# Side-chain replacements in an antibody Fv against a SinR family protein

The target, a SinR family protein from Acinetobacter: MAVYSITYDLIKTKDYEKLFKGIELISGGNWARPTASQWLISSTKTSAQVRDYLLGCIDTDDKLFVVEIKPDTWASWNISKNVESWFLKPSI

The starting antibody Fv: VH: QVQLQESGAGLVKPSETLSLTCGVAGGSVDFKFLSWIRQPPGKGLEWIGEIIDEDVTNYNPSLKSRVTISVDTSKSQFSLKLSSVTAADTAVYYCARSSSELENPLILAYWGQGTLVTVSS VL: DIQMTQSPSILSASVGDRVTITCRASQSIKKYLAWYQQKPGKAPTLVIYDASSLQSGVPSRFSGTESGTEFTLTISSLQPDDFATYYCQQDASRPFTFGQGTKLEIK

A model of the two together, with the target as the first chain:
Amino acid sequence: MAVYSITYDLIKTKDYEKLFKGIELISGGNWARPTASQWLISSTKTSAQVRDYLLGCIDTDDKLFVVEIKPDTWASWNISKNVESWFLKPSI
Amino acid sequence: QVQLQESGAGLVKPSETLSLTCGVAGGSVDFKFLSWIRQPPGKGLEWIGEIIDEDVTNYNPSLKSRVTISVDTSKSQFSLKLSSVTAADTAVYYCARSSSELENPLILAYWGQGTLVTVSS
Amino acid sequence: DIQMTQSPSILSASVGDRVTITCRASQSIKKYLAWYQQKPGKAPTLVIYDASSLQSGVPSRFSGTESGTEFTLTISSLQPDDFATYYCQQDASRPFTFGQGTKLEIK
């Protein structure tokens, strides 16, 4: 299992709903959303597999970045308790 | 080189459902992007839609309510269904997919040979 | 939807000619344009992707360029095998639309 940070920047007229559903599906429901433009997921897929899946949810000229992170070396300010608790789950 | 093969009925009655499959001989696990494209006789190409990794589907809005694209991983097959067909749906139908050698997996790098479907009573 | 407008619809040329086919997008598609060649009774084959990148196995006489929303396919010295119909396609925004095609025929 790897933990990924997924960040994106869509062209302003785009509907984000398809992207959000895609992230929920590729993560198998194991996600957290610290900010409006960032999701965290736990997955057995590679970063390239996650990116390629999500290309189906955005247009090619949108921005998407998938990076693996260390789940035990984070800090936050003004982030919901649900997101902070997500890092403490045994499945991370 | 991976060979794509469309198959299905070549003649479909109006108002019925057009059903095609695309098989992948020597398939690659690197390629999870499948598109369907059609070409009416003597006319240009029309993108029908795609399926990505068995889950994500995108359809041309002009066909959206009538189109279903699906994957049967046990058979390494991809399917196209187009409901409520009319004579306007008469076309050569192609499946196509990306190449692992290209960074952009949305590029239609490999095409099947196509199959003509005629809608006629 | 992004409209792709090709010109000319028909291009007559001789072996050895330099030919240029143009495709114009109705809005910005950045580099996300492909060119396909289709011979009668055959499936399209990829020639150029990402506006200017040559597909493996395609002769170097084929080239692509972009300027804003205008894209060109150039064949520097036309060969008998190059007489076909050419289509552009954008892959920037769904649906991934094609141009109407350019038939390149012997003069």

The site centred on a helical stretch of the target containing R51, D52, Y53, L55, G56 and C57, and on the loop that followed it, I58 to D61. Target K18 contributed from another helix. VH covered the helical part, largely through CDR-H2, while VL met the end of the helix and the acidic loop, largely through CDR-L3.

All structures and binding effects described here were computed, and none was measured. Antibody residues carry the prefix VH or VL and are numbered sequentially along each chain. Each mutant was made from and compared with the reference, meaning the best design up to that point.

## CDR-L3 and CDR-H3

The replacement VL S93K changed a CDR-L3 serine that formed a hydrogen bond with target D59. The mutant ranked better and became the reference. The lysine packed against D59 without keeping the hydrogen bond. Its positive charge probably suited a loop carrying both D59 and D61, since opposite charges attract even without a fixed salt bridge.

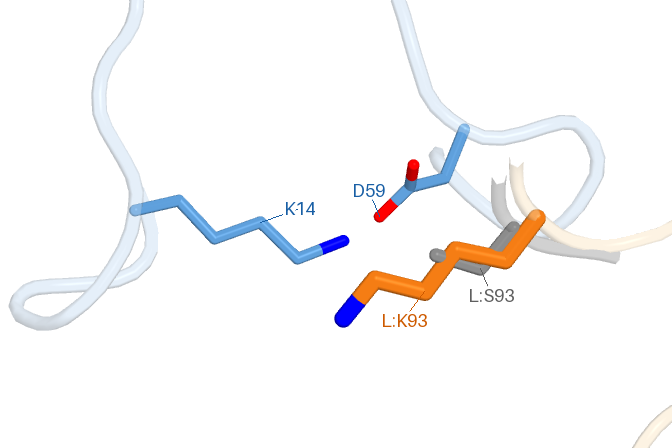
VL S93K is shown near target K14 and D59, with the old side chain in gray, the new one in orange and target residues in blue. Here and below, any dashes link polar atoms that lie close in one sampled model; the text follows the consensus of the predictions, so the two can differ.

In CDR-H3, VH P105Y replaced a proline that lay against target L55. Predicted binding was far weaker, and the proline was kept. The mutant could not be placed reliably on the target, so its contacts were unknown. Tyrosine may have been too large for the space beside the helix, or the CDR may have depended on proline to restrict its backbone.

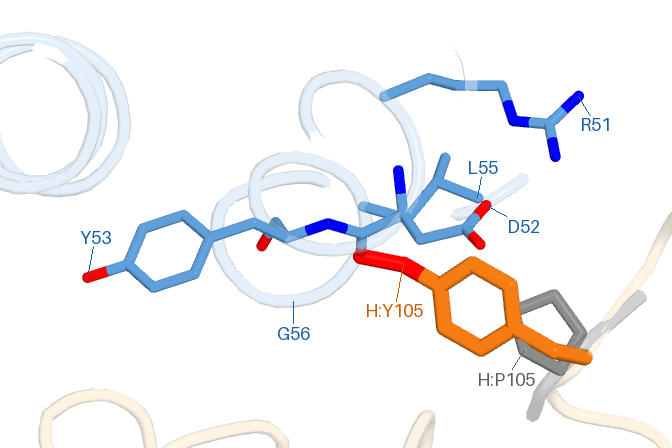
VH P105Y is shown with target R51, D52, Y53, L55 and G56.

VL A92F altered a CDR-L3 alanine that was hydrogen-bonded through its backbone to target T60. This mutant ranked far worse and was discarded. No dependable model of the complex emerged. Backbone hydrogen bonds require a close approach, which a bulky aromatic ring plausibly prevented.

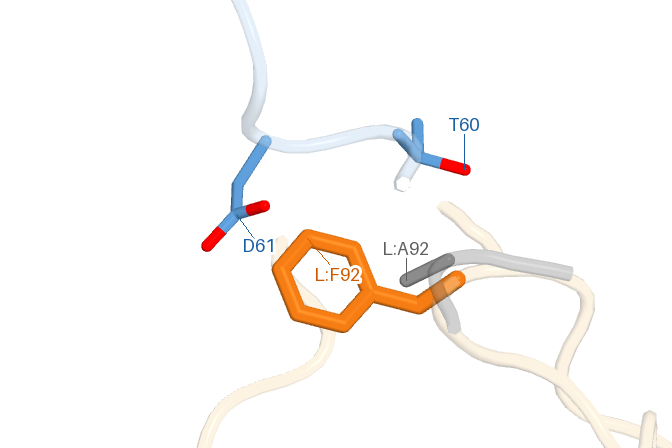
VL A92F is shown beside target T60 and D61.

## CDR-H2 and the target helices

VH N58L replaced an asparagine that made hydrogen bonds to target K18 and to the backbone of target G56. Predicted binding became much weaker, so the asparagine stayed. The mutant's position on the target was uncertain. Leucine is close to asparagine in size, but its side chain can neither donate nor accept a hydrogen bond, which made the loss of the amide the likely cause.

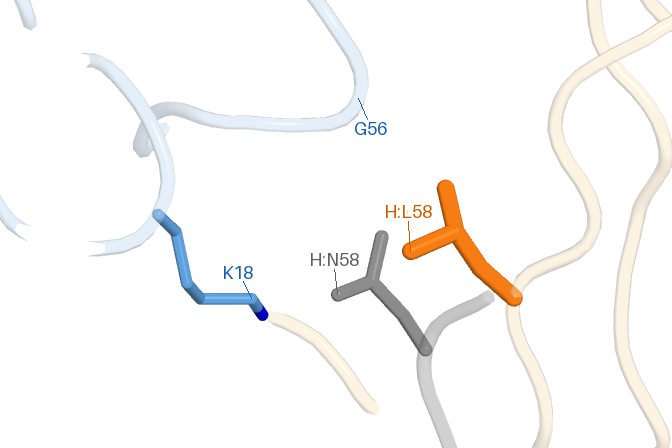
VH N58L is shown with target K18 and G56.

VH I52V shortened an isoleucine that only grazed target D52, Y53 and G56 in the reference. The ranking was essentially unchanged, and the replacement was not carried forward. The valine rested against target Y53, and VH F33 gained contacts with target L55 and G56. The position evidently tolerated a smaller branched side chain, but the added contacts brought no clear benefit.

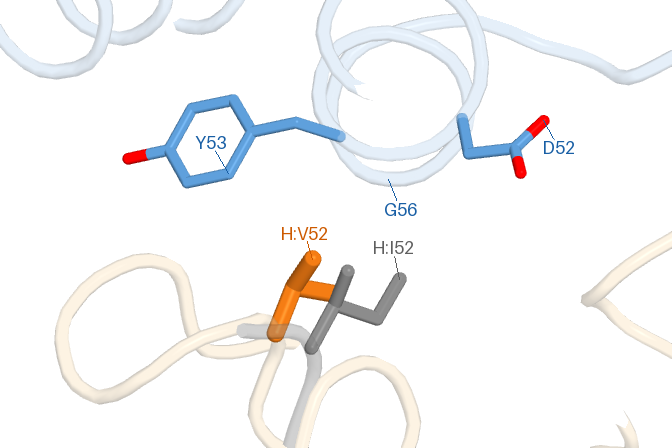
VH I52V is shown with target D52, Y53 and G56.

## Contacts around the acidic loop and target K18

VL A92V returned to the alanine whose backbone bonded to target T60. Predicted binding was stronger, and the valine joined VL K93 in the reference. It preserved the backbone hydrogen bonds and added packing against target T60 and D61. Taken with the phenylalanine mutant, this suggested a small space that alanine underfilled and an aromatic ring exceeded.

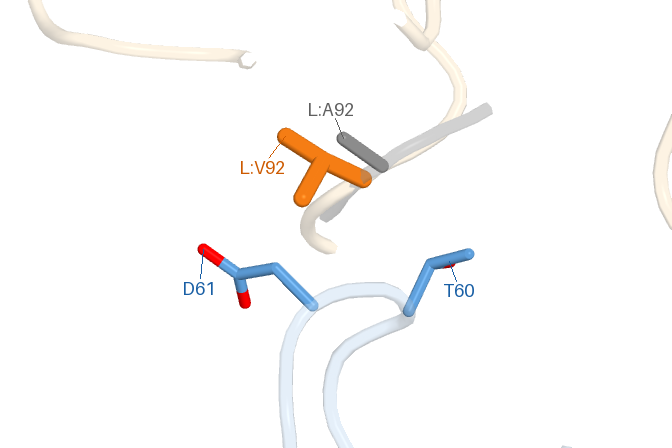
VL A92V is shown beside target T60 and D61.

In CDR-H2, VH T57Y changed a threonine whose backbone formed a hydrogen bond with target K18. The mutant ranked far worse, leaving the reference as it was. It yielded no trustworthy binding geometry, and the original contact did not explain the loss, because tyrosine offers the same backbone groups. The small, branched threonine may have helped to hold that backbone in position.

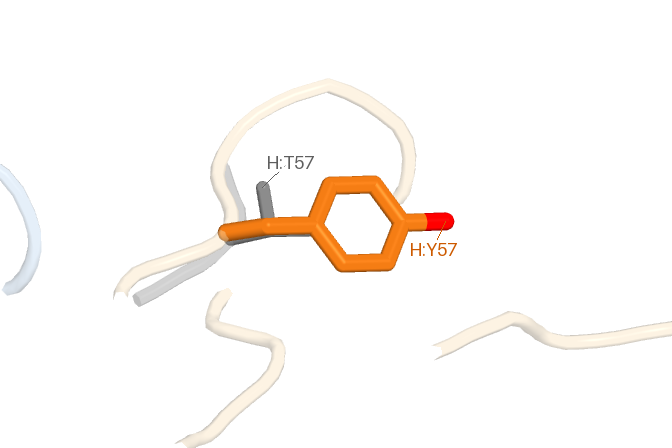
VH T57Y is shown with no target residue near enough to be drawn.

VL K93D reversed the charge of the lysine lying against target D59. Predicted binding was far weaker, and the lysine was retained. The aspartate formed a salt bridge with target K12, but it also sat close to target D59 and D61. Repulsion from these carboxylates probably outweighed the new ion pair.

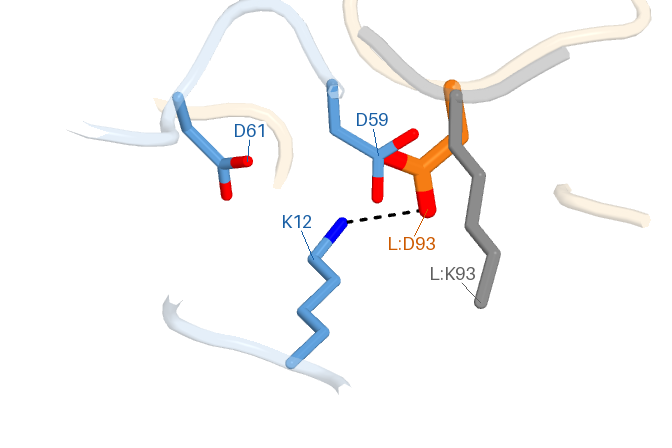
VL K93D is shown with target K12, D59 and D61.

VL V92H replaced the valine that packed against target T60 and D61 and bonded to T60 through its backbone. It ranked far worse, so the valine remained. The complex could not be modelled with confidence. Histidine is much more polar than phenylalanine, yet both fared badly here, which pointed to the size and shape of a ring as the shared difficulty.

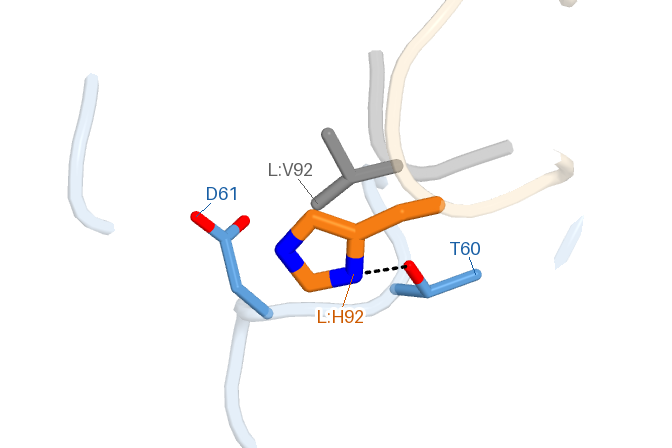
VL V92H is shown beside target T60 and D61.

VH N58R put arginine in place of the asparagine linking target K18 and the G56 backbone. Predicted binding was weaker, and the mutant was set aside. Arginine kept the bond to G56 but pressed against K18, bringing positive charges together. The hydrogen bonds from VH D55 to target Y53 and from the VH T57 backbone to K18 also disappeared. Asparagine probably suited this position because it was compact, neutral and polar, a combination that neither leucine nor arginine offered.

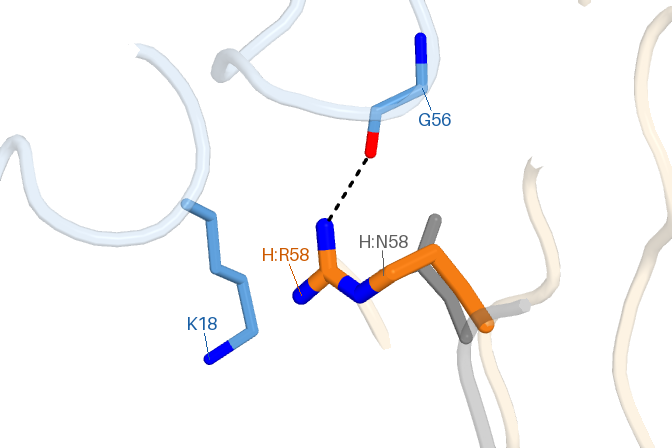
VH N58R is shown with target K18 and G56.

## Side chains facing target D59 and Y53

VL K93M exchanged the lysine beside target D59 for an uncharged side chain of similar reach. The mutant ranked worse and was not adopted. Methionine still packed against D59, so the comparison suggested that lysine contributed through its charge as well as its length.

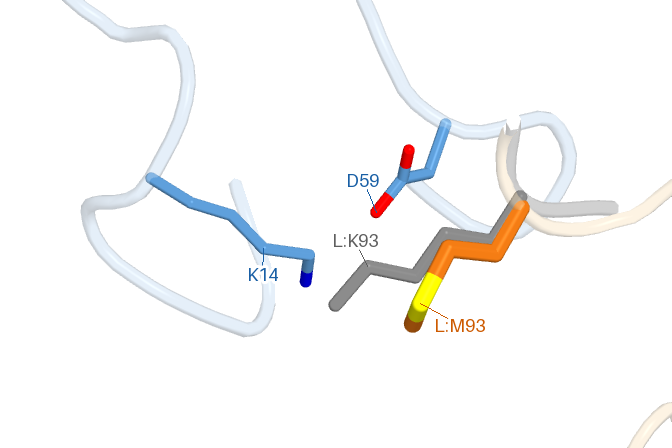
VL K93M is shown near target K14 and D59.

VH D55T changed a CDR-H2 aspartate that both touched target Y53 and formed a hydrogen bond with it. Predicted binding was about the same, and the reference kept its aspartate. Threonine made only marginal contact with Y53. Across the interface, salt bridges appeared from VL K30 to target D61 and from VL K93 to target D59, while VL V92 lost its packing against T60. These gains and losses may have cancelled, or the original hydrogen bond may have contributed little.

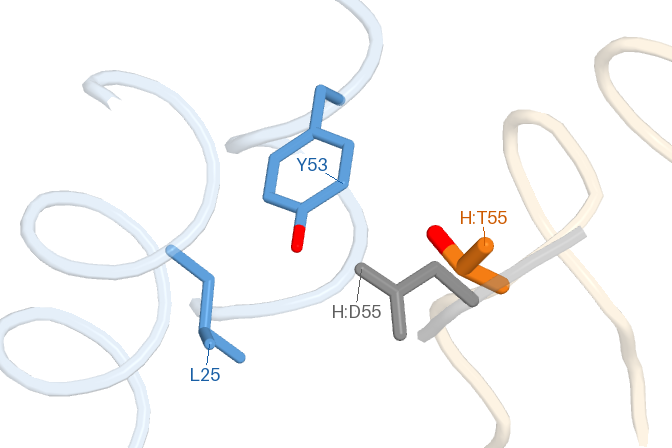
VH D55T is shown with target L25 and Y53.

With VL K93V, the lysine contacting target D59 gave way to a short, branched hydrocarbon. The result was weaker predicted binding, and lysine again stayed. Valine, like methionine, maintained contact with D59. Charge offered the simplest account of the series: lysine outranked neutral serine, methionine and valine, and negative aspartate fell far behind it.

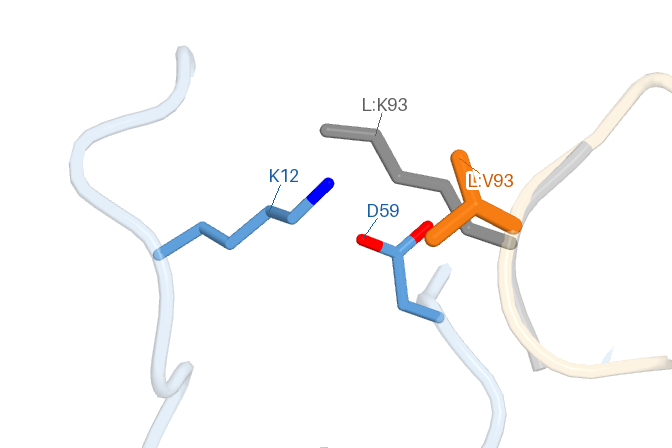
VL K93V is shown near target K12 and D59.

VH I52H replaced the isoleucine that lightly brushed target D52, Y53 and G56. This mutant ranked worse and was dropped. Histidine lay against Y53, as valine had done without penalty, so that contact did not explain the difference. A polar ring may have fitted this position less well than an aliphatic side chain.

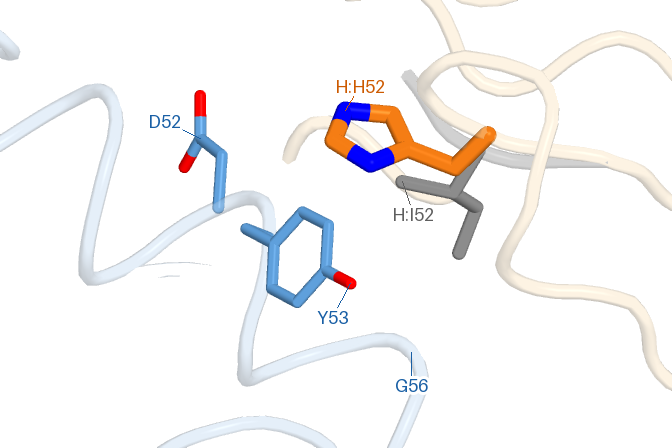
VH I52H is shown with target D52, Y53 and G56.

## CDR-H1 at the edge of the site

VH D30S changed a CDR-H1 aspartate that had no persistent contact with the target. The mutant ranked better and became the reference. Serine made no lasting contact either, but neighbouring VH F31 now packed against target I26 and Y53, and VH F33 against target G56. The effect was therefore probably indirect: a smaller, uncharged residue may have let the CDR settle with its aromatic rings closer to the target.

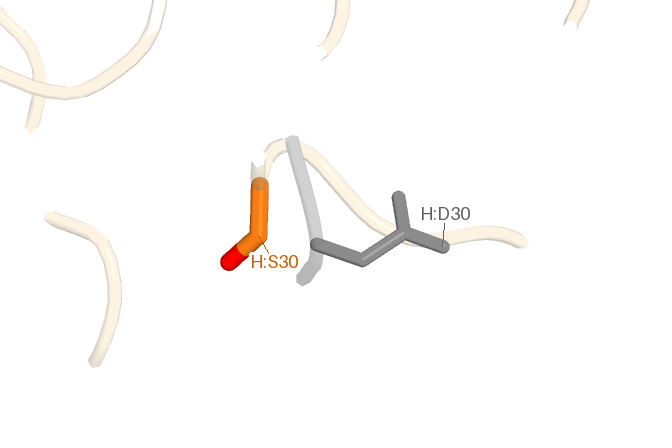
VH D30S is shown with no target residue near enough to be drawn.

## The interface as a whole

The best design combined VH D30S, VL A92V and VL S93K. It ranked far better than the starting Fv, and its interface was predicted with confidence.

Its sequence: VH: QVQLQESGAGLVKPSETLSLTCGVAGGSVSFKFLSWIRQPPGKGLEWIGEIIDEDVTNYNPSLKSRVTISVDTSKSQFSLKLSSVTAADTAVYYCARSSSELENPLILAYWGQGTLVTVSS VL: DIQMTQSPSILSASVGDRVTITCRASQSIKKYLAWYQQKPGKAPTLVIYDASSLQSGVPSRFSGTESGTEFTLTISSLQPDDFATYYCQQDVKRPFTFGQGTKLEIK

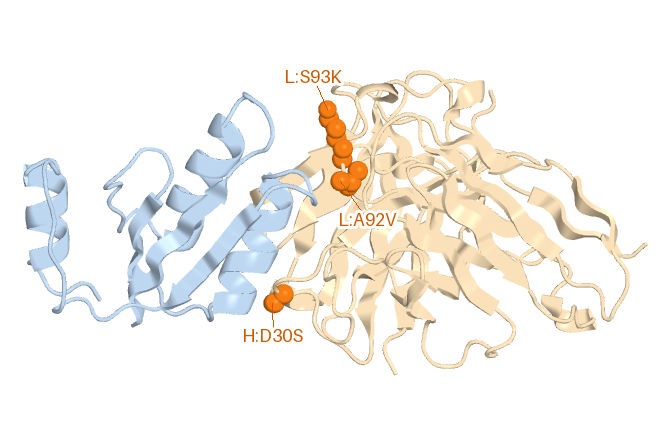
The whole final complex is shown with the target in pale blue, the Fv in pale orange and the side chains that differ from the start as orange spheres.

On the helical part of the site, the predictions favored aromatic and aliphatic packing. VH F31 covered target I26, K45, Q49 and Y53, while VH I52 and VH V56 also met Y53, and VH F33 and VH P105 met L55. VH position 52 accepted isoleucine or valine, and VH position 55 aspartate or threonine. Asparagine was preferred at VH position 58, where it bridged target K18 and G56, and serine was preferred to aspartate at VH position 30, just outside the contact surface.

Along the acidic loop, the favored design bonded to target T60 through the backbones of VL D91 and VL V92, while VL R94, which was never varied, bonded to the backbone of target L55 and I58. Predicted binding was strongest with a compact, branched side chain at VL position 92 and a positive one at VL position 93.

The predictions disfavored the aromatic rings tried at VL position 92 and VH positions 52, 57 and 105, and the loss of hydrogen bonding at VH position 58. They also argued against bringing like charges together, whether a positive side chain beside target K18 or a negative one beside target D59 and D61.